# Design review: a minibinder for an ecdysozoan EF-hand domain-containing protein

Target sequence: MLQIFNIKITIYLCLTVLRRAFSMFDSEKQGRIEKEKVRTILNTMVHNYDDLELDRMLDSEDAEACGKLNFDSFVRVAIHFLEEDDEKLQKELKEAFRLYDKEGNGYIPTSSLREILAALDEQLTPDQLNEMIAEIDTDASGTVDFDEFMAMMTGD

Starting binder: MPFFVHIKQLKETIQELIEKGLSKSEIVRIAKKLAEKGAEEYIKELKKRRGDDDDDDDEEEALVKMLFIDGLKTLLKFFLNQ

A model of the two together, with the target as the first chain:
Amino acid sequence: MLQIFNIKITIYLCLTVLRRAFSMFDSEKQGRIEKEKVRTILNTMVHNYDDLELDRMLDSEDAEACGKLNFDSFVRVAIHFLEEDDEKLQKELKEAFRLYDKEGNGYIPTSSLREILAALDEQLTPDQLNEMIAEIDTDASGTVDFDEFMAMMTGD
Amino acid sequence: MPFFVHIKQLKETIQELIEKGLSKSEIVRIAKKLAEKGAEEYIKELKKRRGDDDDDDDEEEALVKMLFIDGLKTLLKFFLNQ
Repeated sequence: MLQIFNIKITIYLCLTVLRRAFSMFDSEKQGRIEKEKVRTILNTMVHNYDDLELDRMLDSEDAEACGKLNFDSFVRVAIHFLEEDDEKLQKELKEAFRLYDKEGNGYIPTSSLREILAALDEQLTPDQLNEMIAEIDTDASGTVDFDEFMAMMTGD
Repeated sequence: MPFFVHIKQLKETIQELIEKGLSKSEIVRIAKKLAEKGAEEYIKELKKRRGDDDDDDDEEEALVKMLFIDGLKTLLKFFLNQ
């Protein structure tokens, strides 16, 4: 039980941190940041990385040569350079990211949100979970905006 | 150490302190000290790698401080309902 919660908390924290770092440099909310800022972010998150490999990945993710990467591209680069903890964490982060943004629209399925909330606070009853989800998903669309999810999880 | 290594160790430390039965206030105090010291040490490490001043130093330092503080708050909220 605690091991499952630790894994889910780690995934949530990694995604939260990546989104926060991206947003710090996307102040105009255009959904893209400069390649140079990706390097700046990696310096704070990863101990040592091969500069040539980073340049190669940044170029491959910037196919239109505009000098900027969107959030999906940024996450792929960041996960690639996550040193070592274990292959399980990297795999779980890739799977969680796909659930969060299957079509690149910035929405999270409410089923994923329910599972994350249940794992983070065992004192929540199913009725409380349903009520929280219903307050966020007022349209009953089955999805929640990624930014709204992150704001709720980082505490208002 | 960089953020991802730091936050994994801080998470494990908080879990150990909970298992040992420390109070919420003591756990918060210890975790806060670890996060603050970790940020200060890593900022010094980044400065040594780059050498002298340039404009990117301020952005990296601000990012390190933000990440270490946000990570601390997130862990405390999840484990202690703080």

All structures and binding outcomes here were computed, not measured.

## The first helix and the central hydrophobic patch

The first mutant carried histidine in place of Phe3 and isoleucine in place of Lys11; predicted affinity fell sharply relative to the starting design. Phe3 had rested against target Val17 and shared a backbone hydrogen bond with Thr44, while Lys11 had hydrogen-bonded to target Thr10. The mutant could not be placed reliably, and neither substitution could be blamed alone.

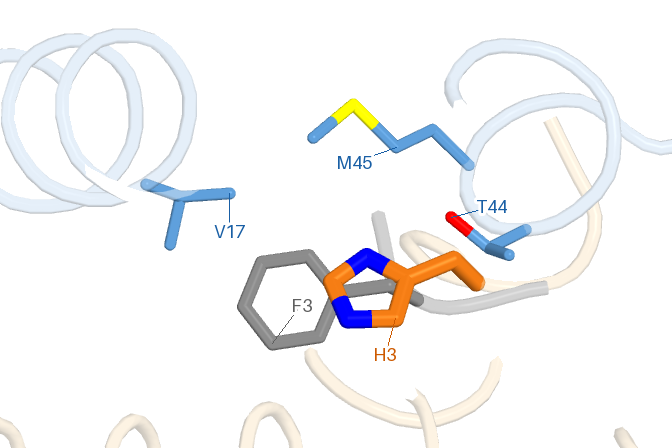
Histidine in place of Phe3, overlaid on the earlier pose, with the old side chain gray, the new one orange, and target Val17, Thr44 and Met45 blue. Here and below, any dashes link polar atoms that lie close in one sampled model; only those that persist from model to model count as bonds in the text.

In a word, the prediction for asparagine in place of Leu63 with glutamate in place of Leu67 was worse, and by far. Together the leucines had covered target Val17, Ala21, Met24, Phe25, Ile41, Thr44 and Met45. No dependable pose remained, probably because burying polar or charged groups on this largely hydrophobic surface is costly.

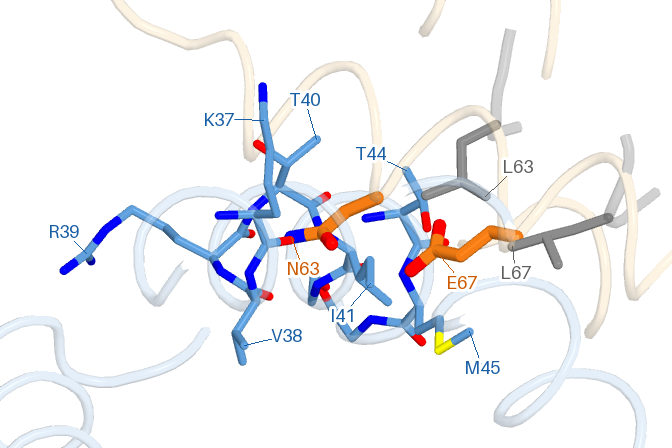
Asparagine and glutamate in place of Leu63 and Leu67, overlaid on the earlier pose near target Ile41, Thr44 and Met45.

Threonine in place of Pro2 with serine in place of Lys8 was flagged as leaving predicted affinity about the same. Pro2's packing against target Met45, Val46 and His47 and Lys8's salt bridge to target Asp85 gave way to glancing contacts. New contacts elsewhere, including binder Phe4 against target Val17, may have compensated. The starting design remained the current lead.

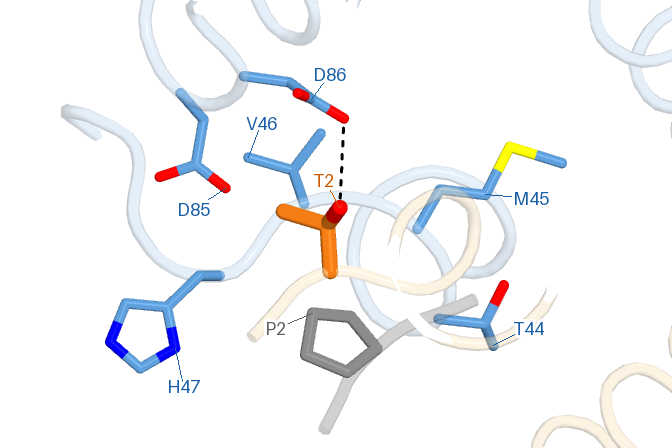
Threonine in place of Pro2, with target Met45, Val46, His47, Asp85 and Asp86.

Arginine in place of Lys8 was predicted to be beneficial for binding, and this mutant became the current lead. The salt bridge moved from target Asp85 to Asp86, and the arginine lay against target Lys88 despite their like charges. Its longer reach and broad guanidinium group may have suited this acidic spot.

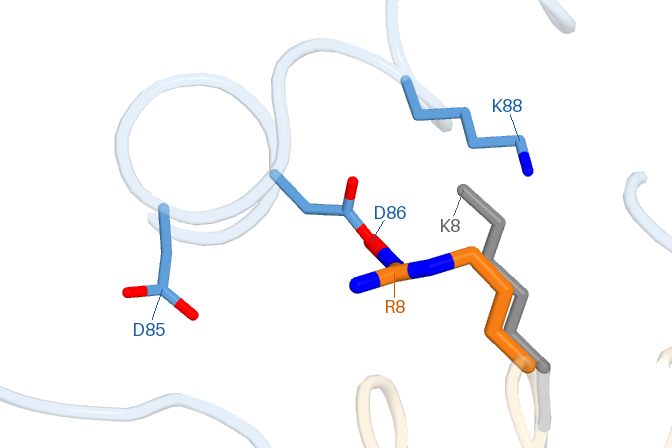
Arginine in place of Lys8, with target Asp85, Asp86 and Lys88.

## The N-terminal segment and the flanks of the third helix

Valine in place of Pro2 with phenylalanine in place of Ala62 was estimated to diminish binding. Val2 met target Asp86 instead of Met45, Val46 and His47, and binder Phe3 lost its backbone bond to target Thr44. Ala62 had grazed target Met24, but the larger ring found no lasting partner.

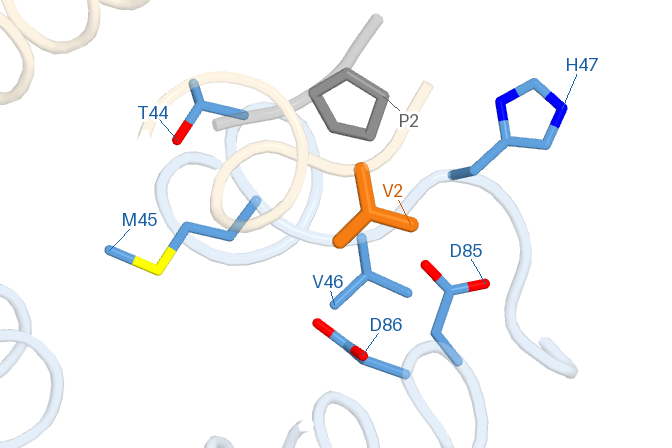
Valine in place of Pro2, with target Met45, Val46, His47 and Asp86.

With leucine in place of Pro2 and glutamine in place of Met66, affinity was estimated to be lower than the current lead's. Leu2 kept target His47 but traded Met45 and Val46 for Asp85 and Asp86, probably poor company for a hydrocarbon. Gln66 retained methionine's contacts with target Arg20 and Met24, while binder Phe3 again lost its backbone bond.

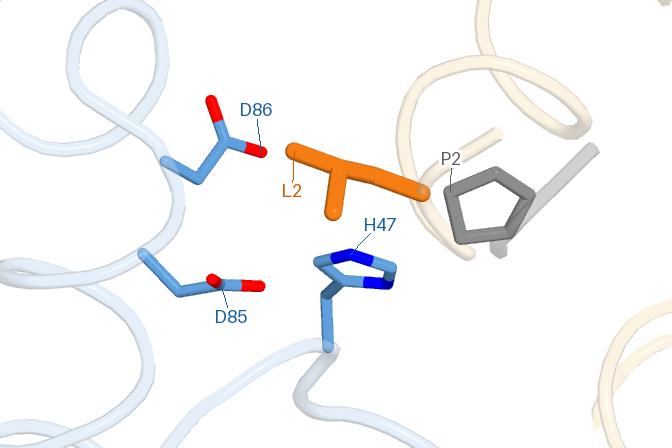
Leucine in place of Pro2, with the old binder overlaid on the new pose near target His47, Asp85 and Asp86.

The next mutant carried glutamine in place of Leu46 and tyrosine in place of Thr74; predicted affinity decreased. Gln46 turned a faint contact with target Asn43 into a hydrogen bond to its backbone, and Tyr74 met target Tyr12 and Leu13 as threonine had. Binder Pro2 lost its packing, but the contacts did not clearly explain the decline.

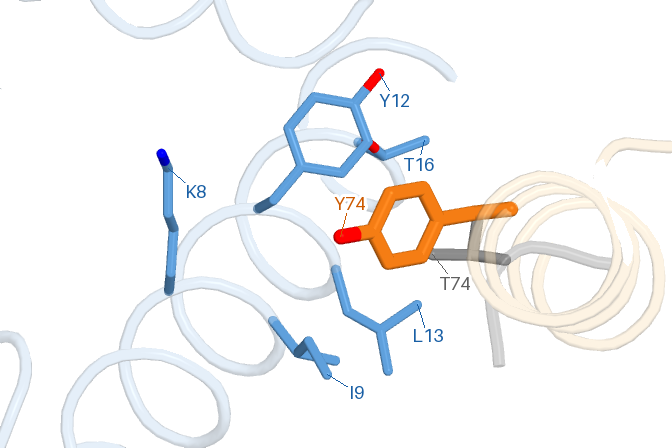
Tyrosine in place of Thr74, with target Ile9, Tyr12, Leu13 and Thr16.

The computed verdict on arginine in place of Glu12 with valine in place of Phe79 was, in short, much worse. Glu12 had made no persistent contact, whereas Phe79 had covered target Phe5 and Ile9. The mutant had no credible pose. Valine may have been too short, or the new positive charge may have repelled target Lys88.

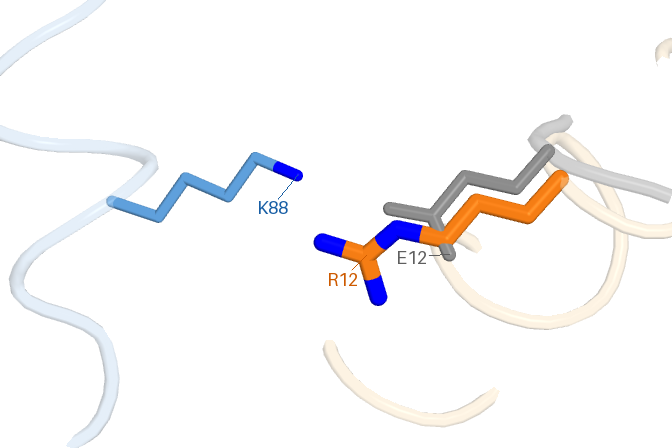
Arginine in place of Glu12, overlaid on the earlier pose near target Lys88.

Leucine in place of Phe3 was flagged for a predicted loss of affinity. The residue left target Val17 for Met45, and its backbone hydrogen bond moved from target Thr44 to Met45. As the only substitution, it suggested that the aromatic ring fitted here better than a smaller, branched side chain. The current lead still carried only the Arg8 substitution.

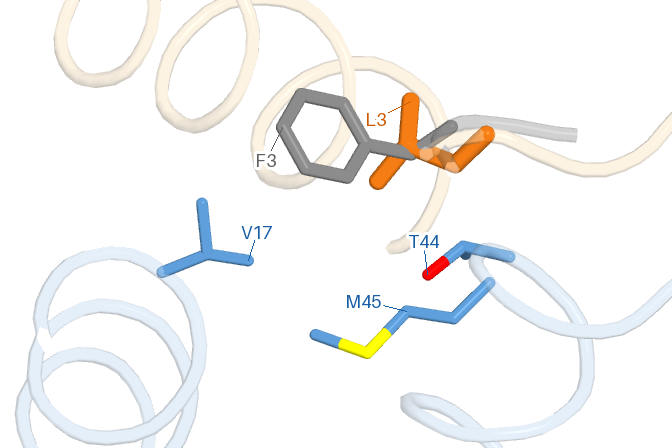
Leucine in place of Phe3, with target Val17, Thr44 and Met45.

## The target helix around Leu13 and Val17

Leucine in place of Arg50 with valine in place of Thr74 was predicted to benefit binding, and both entered the current lead. Leu50 packed against target Asn43, where arginine had made a hydrogen bond. Val74 kept target Tyr12 and Leu13 and added Thr16. Exchanging a hydroxyl for a methyl, without tyrosine's bulk, plausibly suited that surface, although neither substitution was tested alone.

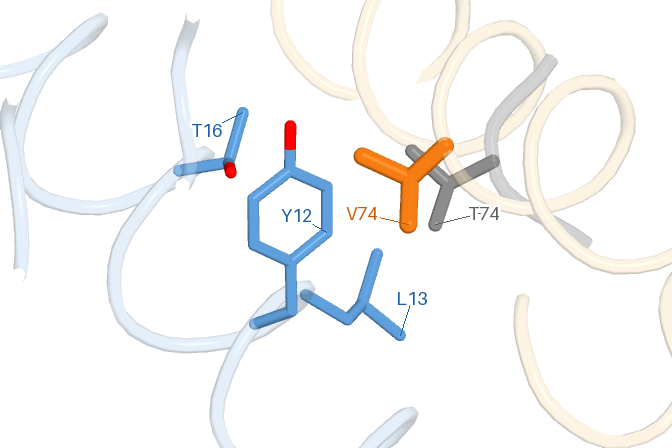
Valine in place of Thr74, with target Tyr12, Leu13 and Thr16.

Methionine in place of Ile7 with threonine in place of Asp70 was estimated to boost binding, and both were carried forward. Met7 stayed on target Leu13. Position 70 gave up its salt bridge to target Arg20 and settled against Thr16 and Val17. A small neutral residue may have fitted better there, though methionine could equally have contributed.

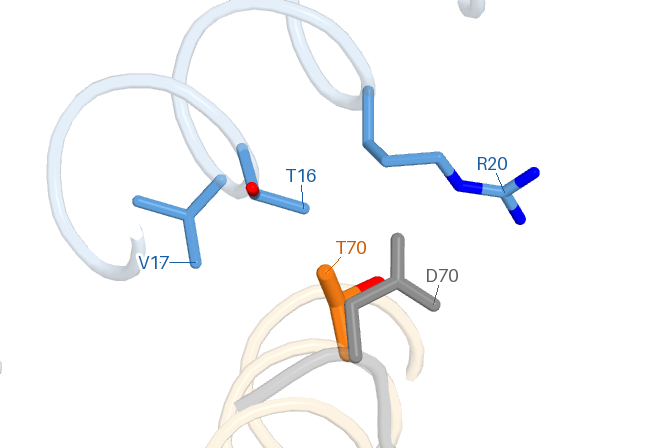
Threonine in place of Asp70, with target Thr16, Val17 and Arg20.

With glutamine in place of Leu46 and tyrosine in place of Gly71, estimated affinity was far below the current lead's. Leu46 had brushed target Asn43 and Thr44, and Gly71 had just reached target Leu13 and Val17. No reliable pose emerged; glycine probably allowed a close approach between helices that tyrosine blocked, though Gln46 may have shared the blame.

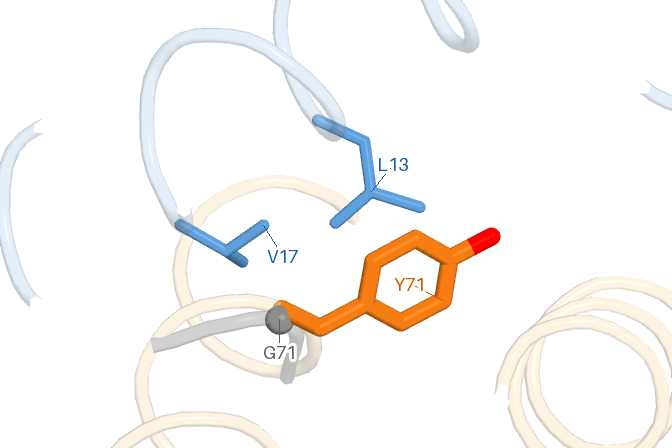
Tyrosine in place of Gly71, overlaid on the earlier pose near target Leu13 and Val17.

Another mutant carried tyrosine in place of Phe3 and leucine in place of Phe4; modelled affinity dropped. Tyr3 preserved the contacts with target Val17 and Met45. Phe4 had spanned target Leu13, Cys14, Val17, Met45, Leu82 and Leu89, of which leucine reached only Cys14 and Leu82, suggesting an underfilled pocket.

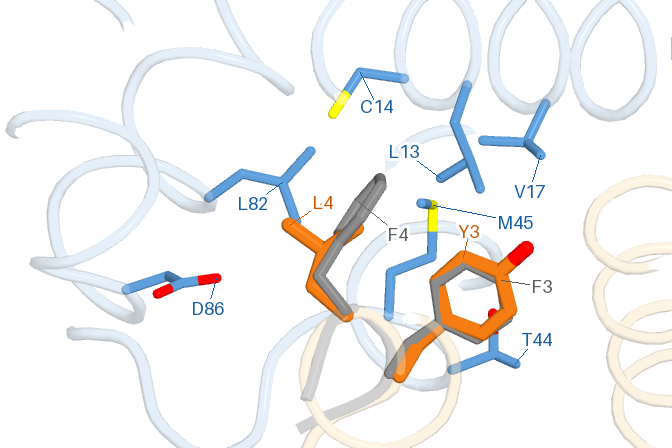
Tyrosine and leucine in place of Phe3 and Phe4, with target Leu13, Cys14, Val17, Met45 and Leu82.

## The central patch and the charged periphery

Put briefly, the prediction for lysine in place of Arg8 with tryptophan in place of Leu63 was far worse. Arg8 had paired with target Asp86, and Leu63 had nestled among target Ala21, Met24, Phe25, Ile41 and Thr44. No trustworthy pose survived. Since the starting design had docked with Lys8, tryptophan's bulk was the likelier cause.

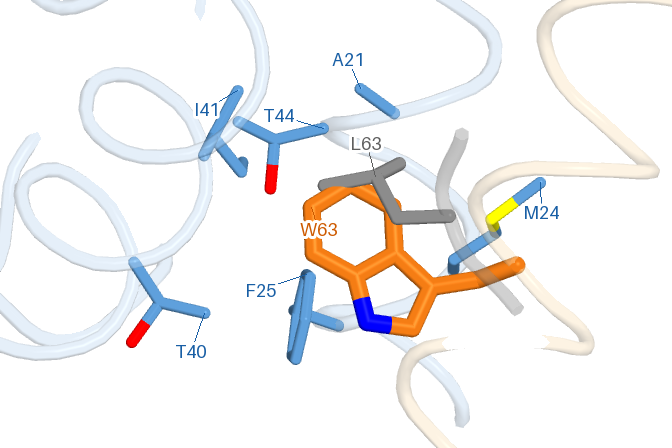
Tryptophan in place of Leu63, with target Ala21, Met24, Phe25, Ile41 and Thr44.

Arginine in place of the binder's Lys37 was flagged as making little difference to predicted affinity and was not kept. Neither side chain, on the second helix, engaged the target consistently.

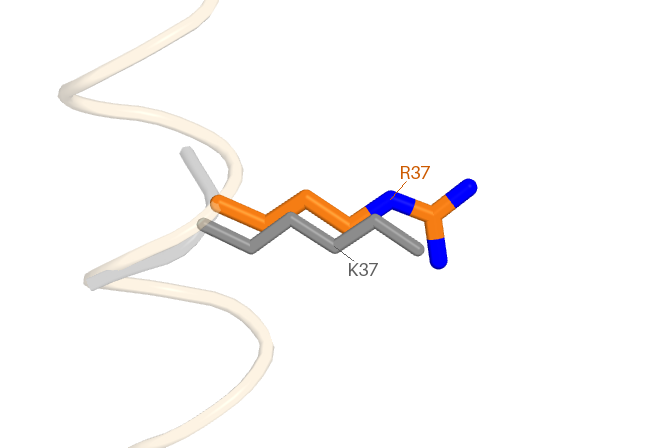
Arginine in place of binder Lys37, with no target residue close enough to draw.

Glutamine in place of Met1 with glutamate in place of Lys73 was expected to benefit binding, and this mutant became the current lead. Neither old residue had held a target contact, and Gln1 only skimmed target His47. Glu73 formed a salt bridge with target Arg20, which also gained a hydrogen bond to binder Thr70. Giving that arginine an acidic partner again was a plausible cause, though not an isolated one.

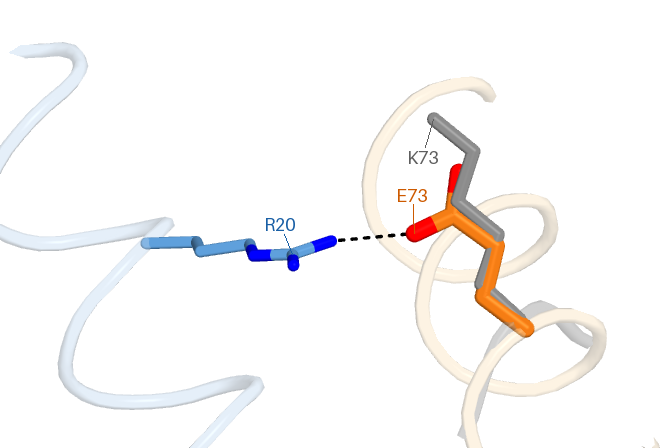
Glutamate in place of Lys73, with target Arg20.

Arginine in place of binder Lys37, tried again on this lead, was estimated to leave binding essentially unchanged. The position still had no stable target contact, and lysine stayed.

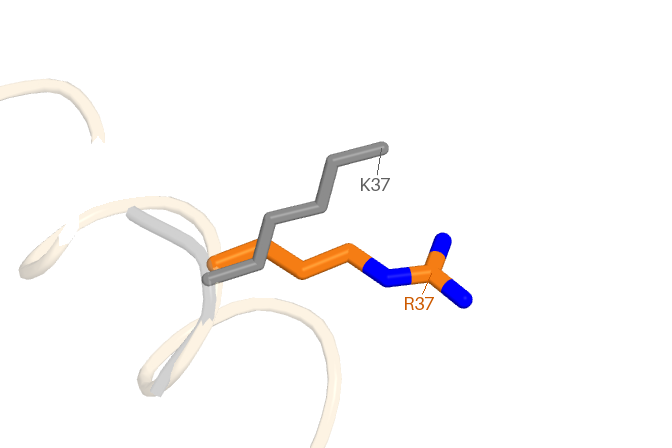
Arginine in place of binder Lys37, again with no target residue within drawing range.

## What the target wants from a binder

The best design combined Gln1, Met7, Arg8, Leu50, Thr70, Glu73 and Val74. It had a confidently modelled interface and was predicted to bind far better than the start.

Final binder: QPFFVHMRQLKETIQELIEKGLSKSEIVRIAKKLAEKGAEEYIKELKKRLGDDDDDDDEEEALVKMLFITGLEVLLKFFLNQ

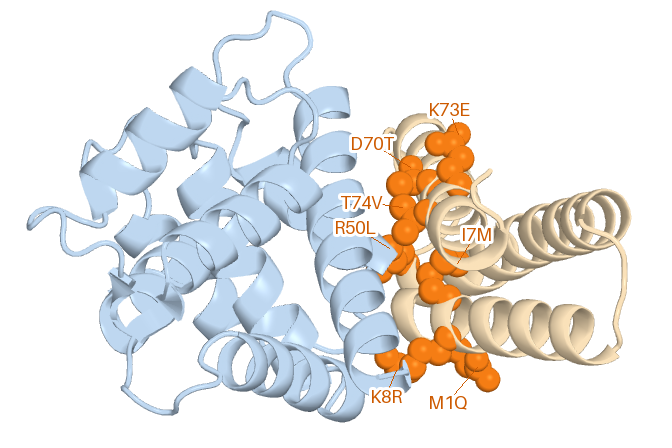
The whole final complex, with the target pale blue, the binder pale orange and the substituted side chains as orange spheres.

The predictions favored a hydrophobic binder face with closely matched side-chain sizes. On the first helix, that meant Phe3 against target Val17 and Met45, and Phe4 reaching from target Leu13 to Leu82 and Leu89. On the third, it meant Leu63 and Leu67 on the central patch, tiny Gly71, compact Thr70 and Val74 beside target Thr16, and Phe78 and Phe79 over target Phe5 and Ile9. Around this face, they favored Arg8 paired with target Asp86 and Glu73 paired with target Arg20.

The predictions argued against polar residues at binder positions 63 and 67, added bulk at 63, 71 or 74, smaller side chains at 3, 4 or 79, valine or leucine at 2, and glutamine at 46. Only the preferences for Arg8 over lysine and Phe3 over leucine rested on single substitutions; the rest were inferred from paired substitutions and modelled contacts.